# Side-chain preferences of a minibinder against a Digenea ubiquitin-like domain-containing protein

A lone tryptophan near the C-terminus marked the binding site on the target, a ubiquitin-like domain-containing protein from Digenea. The sequence used may represent only one domain of that protein. All structures and binding outcomes described here were computed, and none was measured.

Target sequence: MKLRIKPLTKPEQSVEVSSNATTSDLFEAVHSAFGVDPAGQRLVFKGCPLLDKSRLVSQYGIRDGDKLTLVIKQVSVPDSFQERRPSFETLLRNHLAHTYSDREVEVIVSKFMHILFTRINAMSLNDIERLAEIWKHSDG

Starting binder sequence: SERARRRYLRATAIYQPFLESQDDLVEILREVRGISLRDARRIVREAARIARRWYRGELRDYLREMRREAQ

In silico complex, binder last:
Amino acid sequence: MKLRIKPLTKPEQSVEVSSNATTSDLFEAVHSAFGVDPAGQRLVFKGCPLLDKSRLVSQYGIRDGDKLTLVIKQVSVPDSFQERRPSFETLLRNHLAHTYSDREVEVIVSKFMHILFTRINAMSLNDIERLAEIWKHSDG
Amino acid sequence: SERARRRYLRATAIYQPFLESQDDLVEILREVRGISLRDARRIVREAARIARRWYRGELRDYLREMRREAQ
Repeated sequence: MKLRIKPLTKPEQSVEVSSNATTSDLFEAVHSAFGVDPAGQRLVFKGCPLLDKSRLVSQYGIRDGDKLTLVIKQVSVPDSFQERRPSFETLLRNHLAHTYSDREVEVIVSKFMHILFTRINAMSLNDIERLAEIWKHSDG
Repeated sequence: SERARRRYLRATAIYQPFLESQDDLVEILREVRGISLRDARRIVREAARIARRWYRGELRDYLREMRREAQ
């Protein structure tokens, strides 16, 4: 089936998907058509955002020839928001905050990161890449 | 995918020195007023569990991206 995809700031373009397509398949087809990574896409049909990537497109009531609005997120850092994983430093701060005051936490974290940065800065990129290959095959 | 690789390399670069620095981290924490040796060891042990979980998450994301790119 063909769907009319209208970005807010660009011309409308038609995208073809299977009649059994999942929402995930539609996001990939839009990626192919507009060059926008699925993580940077928000598709809206009749005011209803398509949030469940495993749901069939037809289950939203979308039929051949229907129009969807594409909202392109401001895209430069989607990985951190998409993954929702805080940095190690943030996780450590949040953990320590349960026991120590903000000033104490800052001192503790600062000392931790100082030692780690000193050791990180002593490693070449090549050393880091070699370690990453070793650890990639290690099971936890 | 280059972004995912960079994130994984950064996670590796933090996790490995952490594992090698645990005794040093305990000693440095003992210099902080109000932190006993027992508390310093507990903090480092808890931080190690956090670091491991974080590192494994970054590795999992990187491997998922590699599989997706390989189709």

The 71-residue binder laid two helices across a largely helical surface. Its first helix ran from the region around target W135, past I120 and R119, to F112 and I108. Its second helix met target Y100, H95, F88 and R85 and reached back to W135 and K136. Each mutant was made from the running best, initially the starting design, and compared with it.

## The binder loop and the start of the first helix

I35M altered a binder loop residue that rested against target I108. When it was put into the binder, predicted affinity held. Methionine touched the same residue, suggesting that the contact did not require a branched side chain.

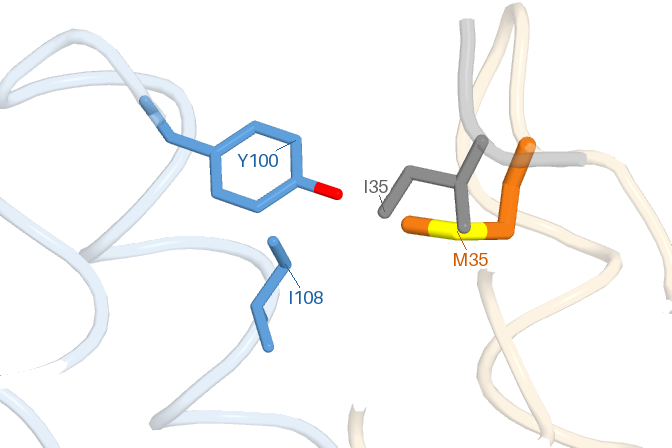
Binder mutation I35M near target Y100 and I108, with the old side chain in gray, the new one in orange and target residues in blue. In every panel, a dashed line is a polar contact in that particular model; some don't hold up in repeat predictions, and the text doesn't count them.

I35V shortened the same isoleucine beside target I108. Built from the running best, this mutant was predicted to be neither stronger nor weaker. Valine still reached I108, so the position appeared to accept several hydrophobic shapes.

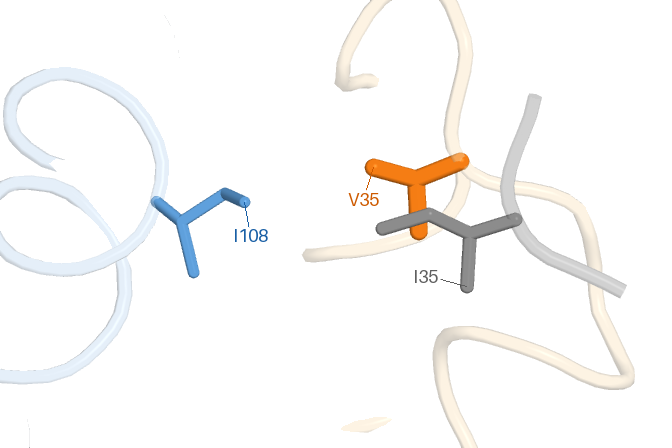
Binder mutation I35V with target I108.

A4K replaced a first-helix alanine that had no persistent contact with the target. In the model, this form performed on a par with the running best. The lysine found no lasting partner either, which probably explained why its charge made no difference.

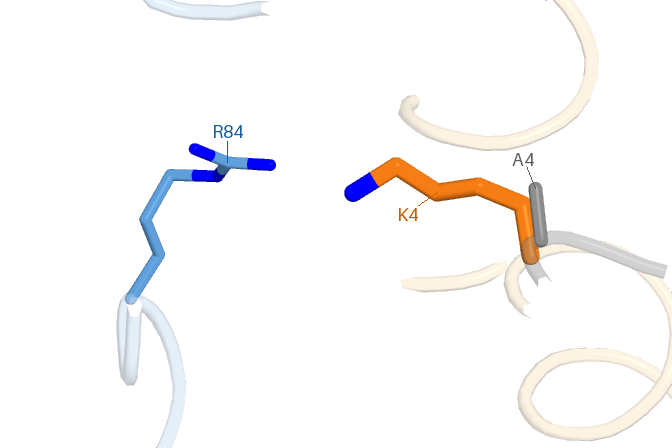
Binder mutation A4K with target R84.

Y8L removed a first-helix tyrosine that lay against target A132 and hydrogen-bonded to the backbone of A132 and K136. The change did not alter computed affinity. Leucine kept the A132 contact without the hydrogen bonds, while binder I14 parted from target I120. Nonpolar coverage seemed sufficient here, and the starting design remained the running best.

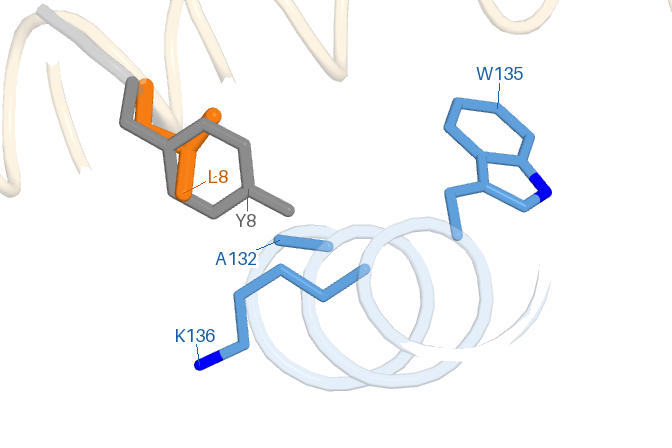
Binder mutation Y8L with target A132, W135 and K136.

## The surface around target W135

Q16K exchanged a first-helix glutamine that touched target L131 and W135 and hydrogen-bonded to the latter. When it was introduced, predicted binding improved, and the mutant became the running best. Lysine retained both neighbors without the hydrogen bond. Elsewhere, binder Y62 met target K136, and binder I14 left target F88. The long methylene chain of lysine may have suited this nonpolar surface, although the contacts did not clearly explain the gain.

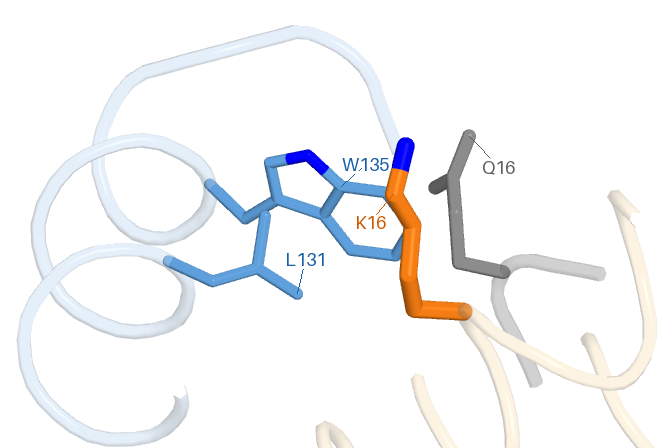
Binder mutation Q16K with target L131 and W135.

T12V, one helical turn earlier, replaced a threonine lying against target L131 and A132. The prediction was a better binder, and V12 was carried forward with K16. Valine kept those contacts and added target W135, although binder Y8 lost its hydrogen bond to A132. Exchanging a hydroxyl for a methyl preserved the shape while probably easing burial against a hydrophobic patch.

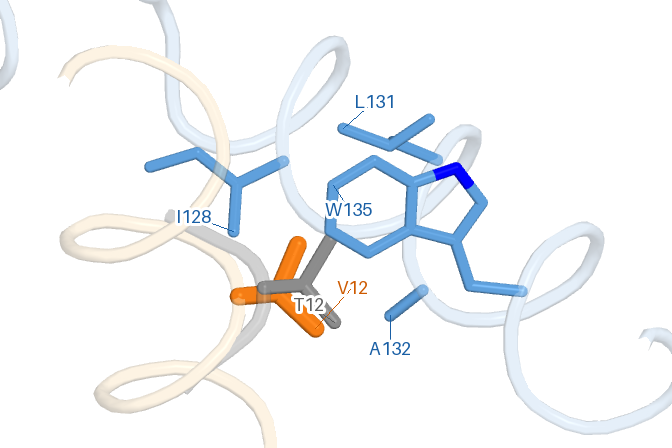
Binder mutation T12V with target I128, L131, A132 and W135.

Y55F took the hydroxyl from a second-helix tyrosine that leaned on target W135. With this mutation in the binder, modelled affinity held, and the running best was unchanged. Phenylalanine maintained the contact, suggesting that the ring was enough for this interaction.

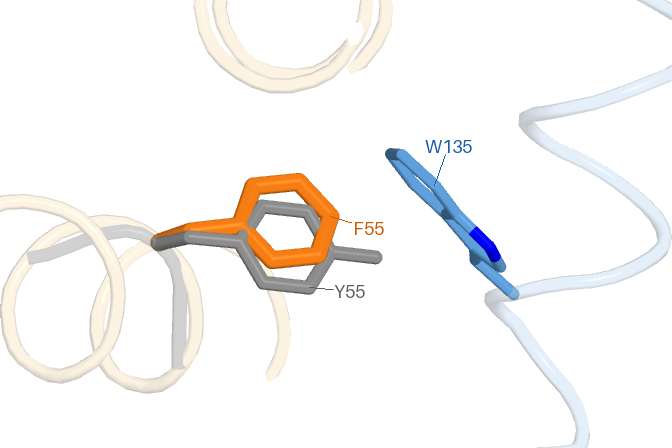
Binder mutation Y55F with target W135.

## The target segment from R85 to H95

E46I replaced a second-helix glutamate that lay against target H95 and hydrogen-bonded to it. The resulting mutant was predicted to be a far weaker binder than the running best. Isoleucine still touched H95 but could not form the bond. On the first helix, binder P17, S21 and D24 also lost interactions with target R119, including a salt bridge. These local and distant losses probably outweighed new contacts with target L92 and D139.

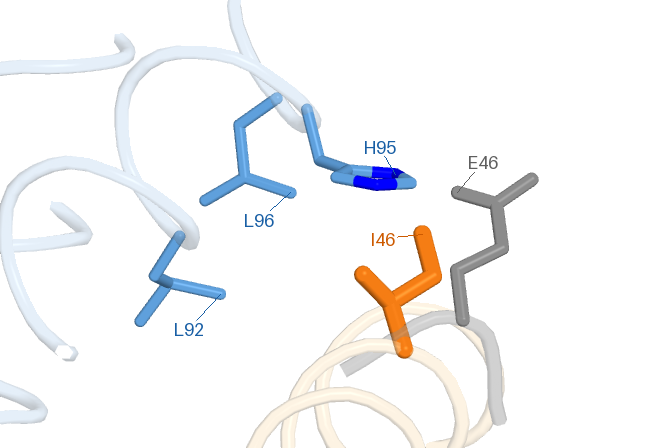
Binder mutation E46I with target L92, H95 and L96.

W54L reduced a second-helix tryptophan that contacted target R85, F88 and L91 and hydrogen-bonded to the P86 backbone. The leucine form was computed to perform on a par with the running best and was not retained. It kept only R85 and F88, and the binder's polar contacts with target R119 were rearranged. The contacts did not explain why these losses were tolerated.

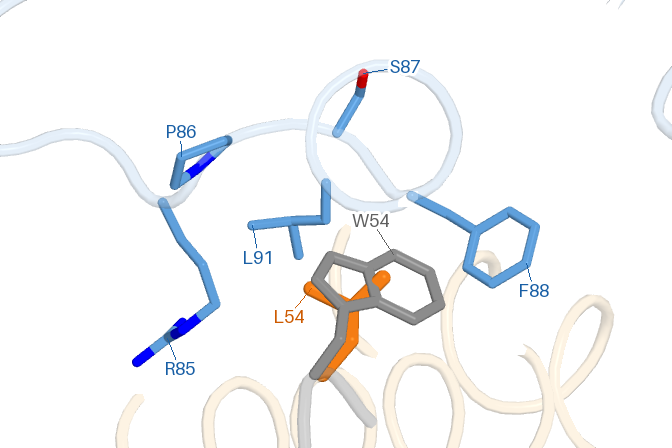
Binder mutation W54L with target R85, P86, S87, F88 and L91.

## The two ends of the site

L9A truncated a first-helix leucine seated against target I128 and E129. This change decreased predicted affinity. Alanine still touched E129 but fell short of I128, and binder I14 lost contact with target I120. The reach of leucine appeared necessary to cover this hydrophobic spot.

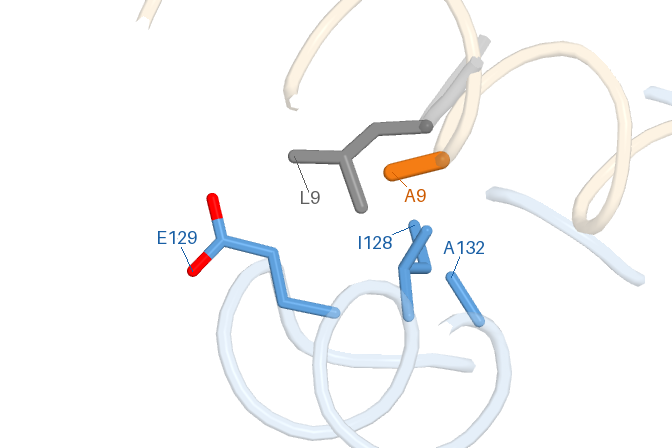
Binder mutation L9A with target I128, E129 and A132.

At the opposite end of the site, R42A removed a second-helix arginine that hydrogen-bonded to target Y100. When it was introduced, modelled binding held steady, leaving the running best in place. Alanine made no lasting contact, and the hydrogen bond from binder E46 to target H95 also disappeared. Loss of that bond alone was therefore unlikely to account for the E46I result.

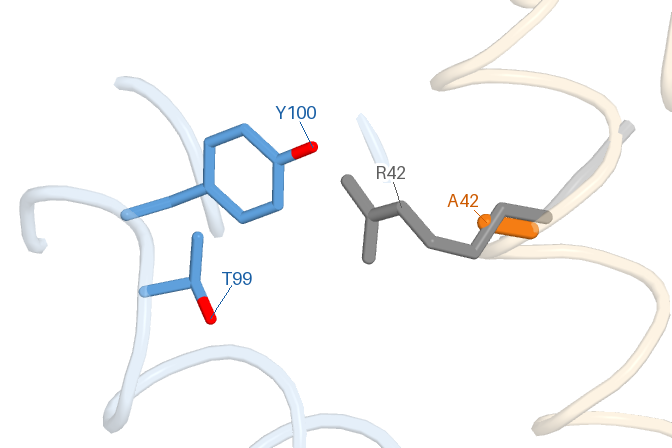
Binder mutation R42A with target T99 and Y100.

L59Y enlarged a second-helix leucine that rested on target K136. The prediction was a far worse binder. Tyrosine touched target K136 and D139 and hydrogen-bonded to the K136 backbone, but binder Y8 lost its own bond to that backbone, and binder V12 separated from target W135. The larger ring may have gained its contacts by displacing its neighbors.

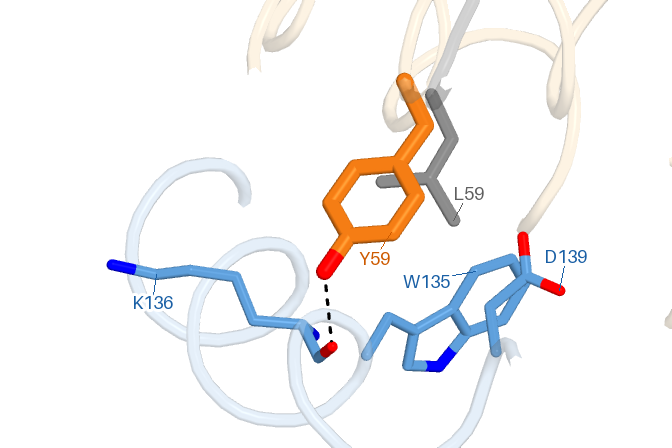
Binder mutation L59Y with target W135, K136 and D139.

R5K exchanged a first-helix arginine that lay against target E129 and formed a salt bridge with it. With lysine in its place, expected affinity held, and the mutation was not carried forward. The lysine had no stable target contact, implying that this peripheral ion pair contributed little.

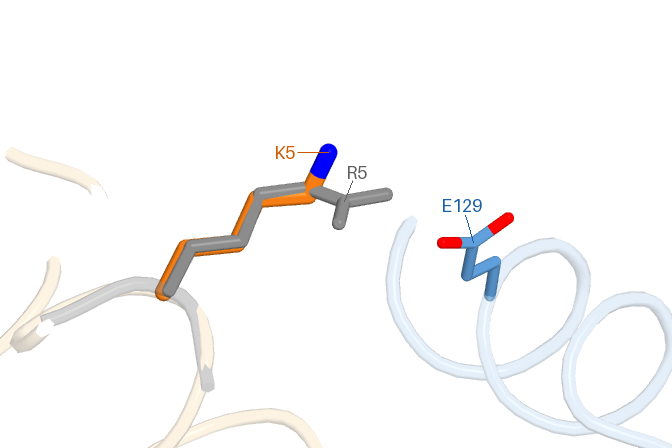
Binder mutation R5K with target E129.

Y8E put an acid in place of the tyrosine, which in the running best touched target A132 and K136 and hydrogen-bonded to the K136 backbone. This mutant was by far the weaker binder in the model. Glutamate kept the A132 contact and formed a salt bridge with K136, while binder A13 lost target I128. Since leucine had been tolerated earlier, the likely problem was a charge where nonpolar surface was preferred, with too little return from the salt bridge.

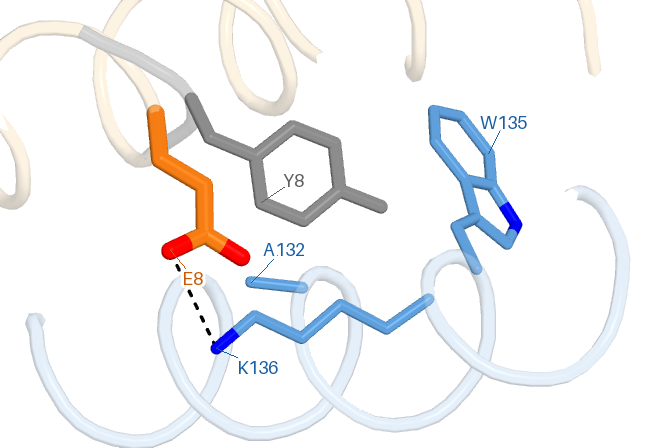
Binder mutation Y8E with target A132, W135 and K136.

## The target segment from I108 to M123

I14Y placed an aromatic ring at a first-helix position where isoleucine touched target I120. This form was predicted to perform far worse than the running best. Tyrosine reached target F88, L116, F117 and I120, but farther along the helix, binder S21, L25 and I28 lost interactions with target R119, F112 and K111, respectively. The bulky ring may have acted as a wedge between the helices.

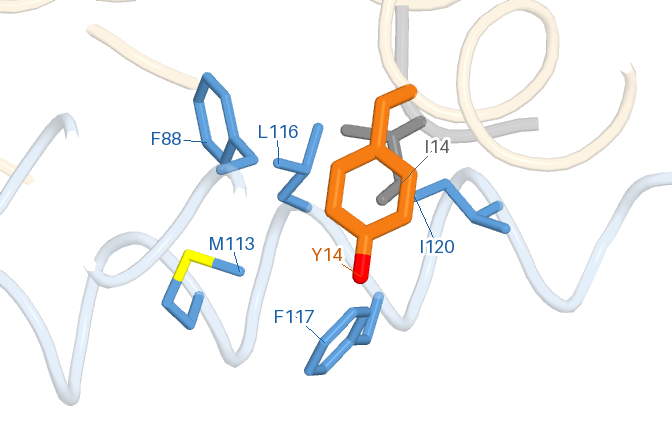
Binder mutation I14Y with target F88, M113, L116, F117 and I120.

L29K replaced a leucine, late in the first helix, that nestled against target I108 and F112. The change decreased computed affinity. Lysine made no persistent target contact, and nearby binder L25 and I28 lost target F112 and K111. Unlike at position 16, lysine probably could not cover the hydrophobic surface here while keeping its charge in water.

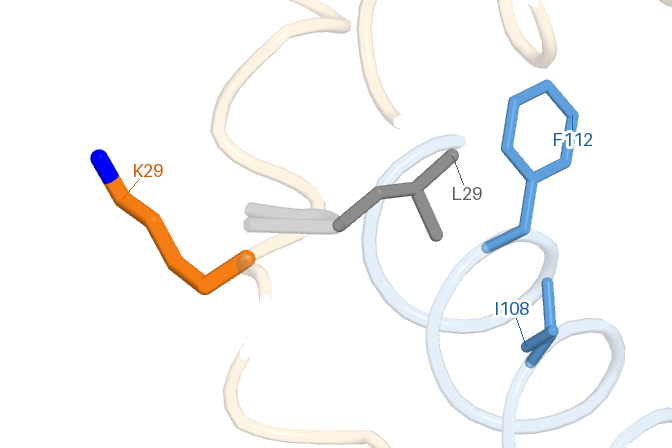
Binder mutation L29K with target I108 and F112.

P17A replaced a proline in the middle of the first helix that contacted target R119 and M123. When it was introduced, predicted binding improved greatly, and the mutant became the running best. Alanine lay against target L116 and I120 instead. Binder E20, S21 and D24 gained contacts with target R119, F112 and I115, respectively, although binder Y8, F18 and L25 gave up some of theirs. Proline lacks a backbone amide hydrogen and tends to bend helices, so its removal may have let the helix settle more favorably along the target.

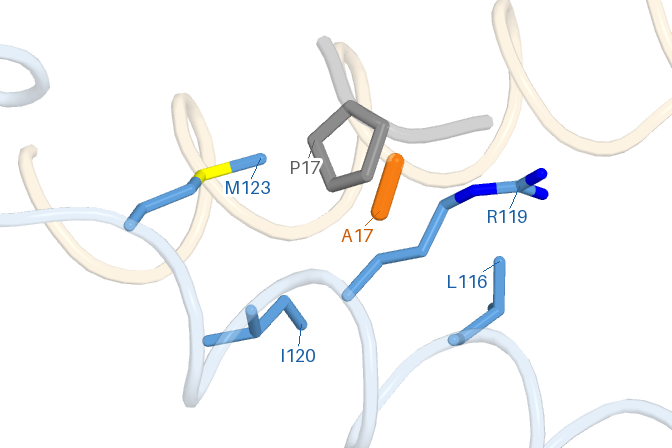
Binder mutation P17A with target L116, R119, I120 and M123.

E20K reversed the charge of a first-helix glutamate that touched target R119 and hydrogen-bonded to it through the binder backbone. The prediction was no change in binding, and glutamate was retained. Lysine still touched R119 without the hydrogen bond, suggesting that charge pairing mattered little at this position.

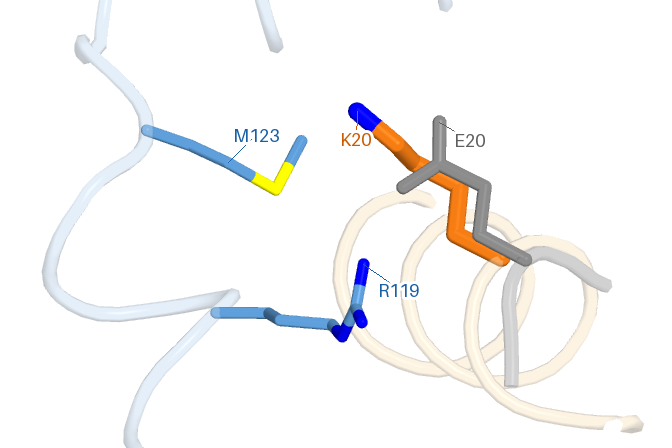
Binder mutation E20K with target R119 and M123.

## The interface as a whole

The best design overall combined T12V, Q16K and P17A. It was predicted to bind far better than the starting design, and its interface was modelled with confidence.

Final binder sequence: SERARRRYLRAVAIYKAFLESQDDLVEILREVRGISLRDARRIVREAARIARRWYRGELRDYLREMRREAQ

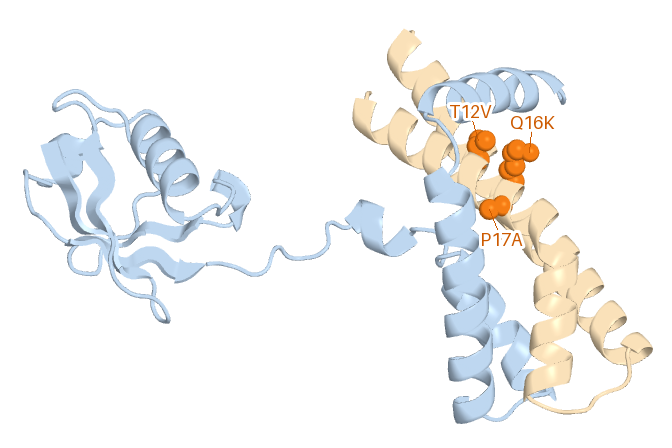
The final complex, with the target in pale blue, the binder in pale orange and side chains that differ from the start as orange spheres.

The predictions favored a first helix that presented well-fitted, mostly nonpolar side chains to the target surface running from I108 to W135. On the binder, this meant leucine at position 9 to reach target I128, valine at 12 beside W135, isoleucine at 14 against I120, alanine at 17 against L116 and I120, and leucine at 29 against I108. Position 8 accepted tyrosine or leucine, and position 16 favored lysine over glutamine. On the second helix, the predictions favored keeping glutamate at 46 beside target H95 and leucine at 59 beside target K136. Binder positions 4, 5, 20, 35, 42, 54 and 55 tolerated the substitutions tried, with no predicted benefit.

The predictions disfavored proline at binder position 17, truncation to alanine at 9, an acid at 8, lysine at 29, isoleucine at 46 and a bulky tyrosine at 14 or 59. Extra contacts at a single position did not reliably help, particularly when neighboring contacts were lost. The best predicted binding came with modest changes that appeared to improve the fit of the first helix along the target's hydrophobic face.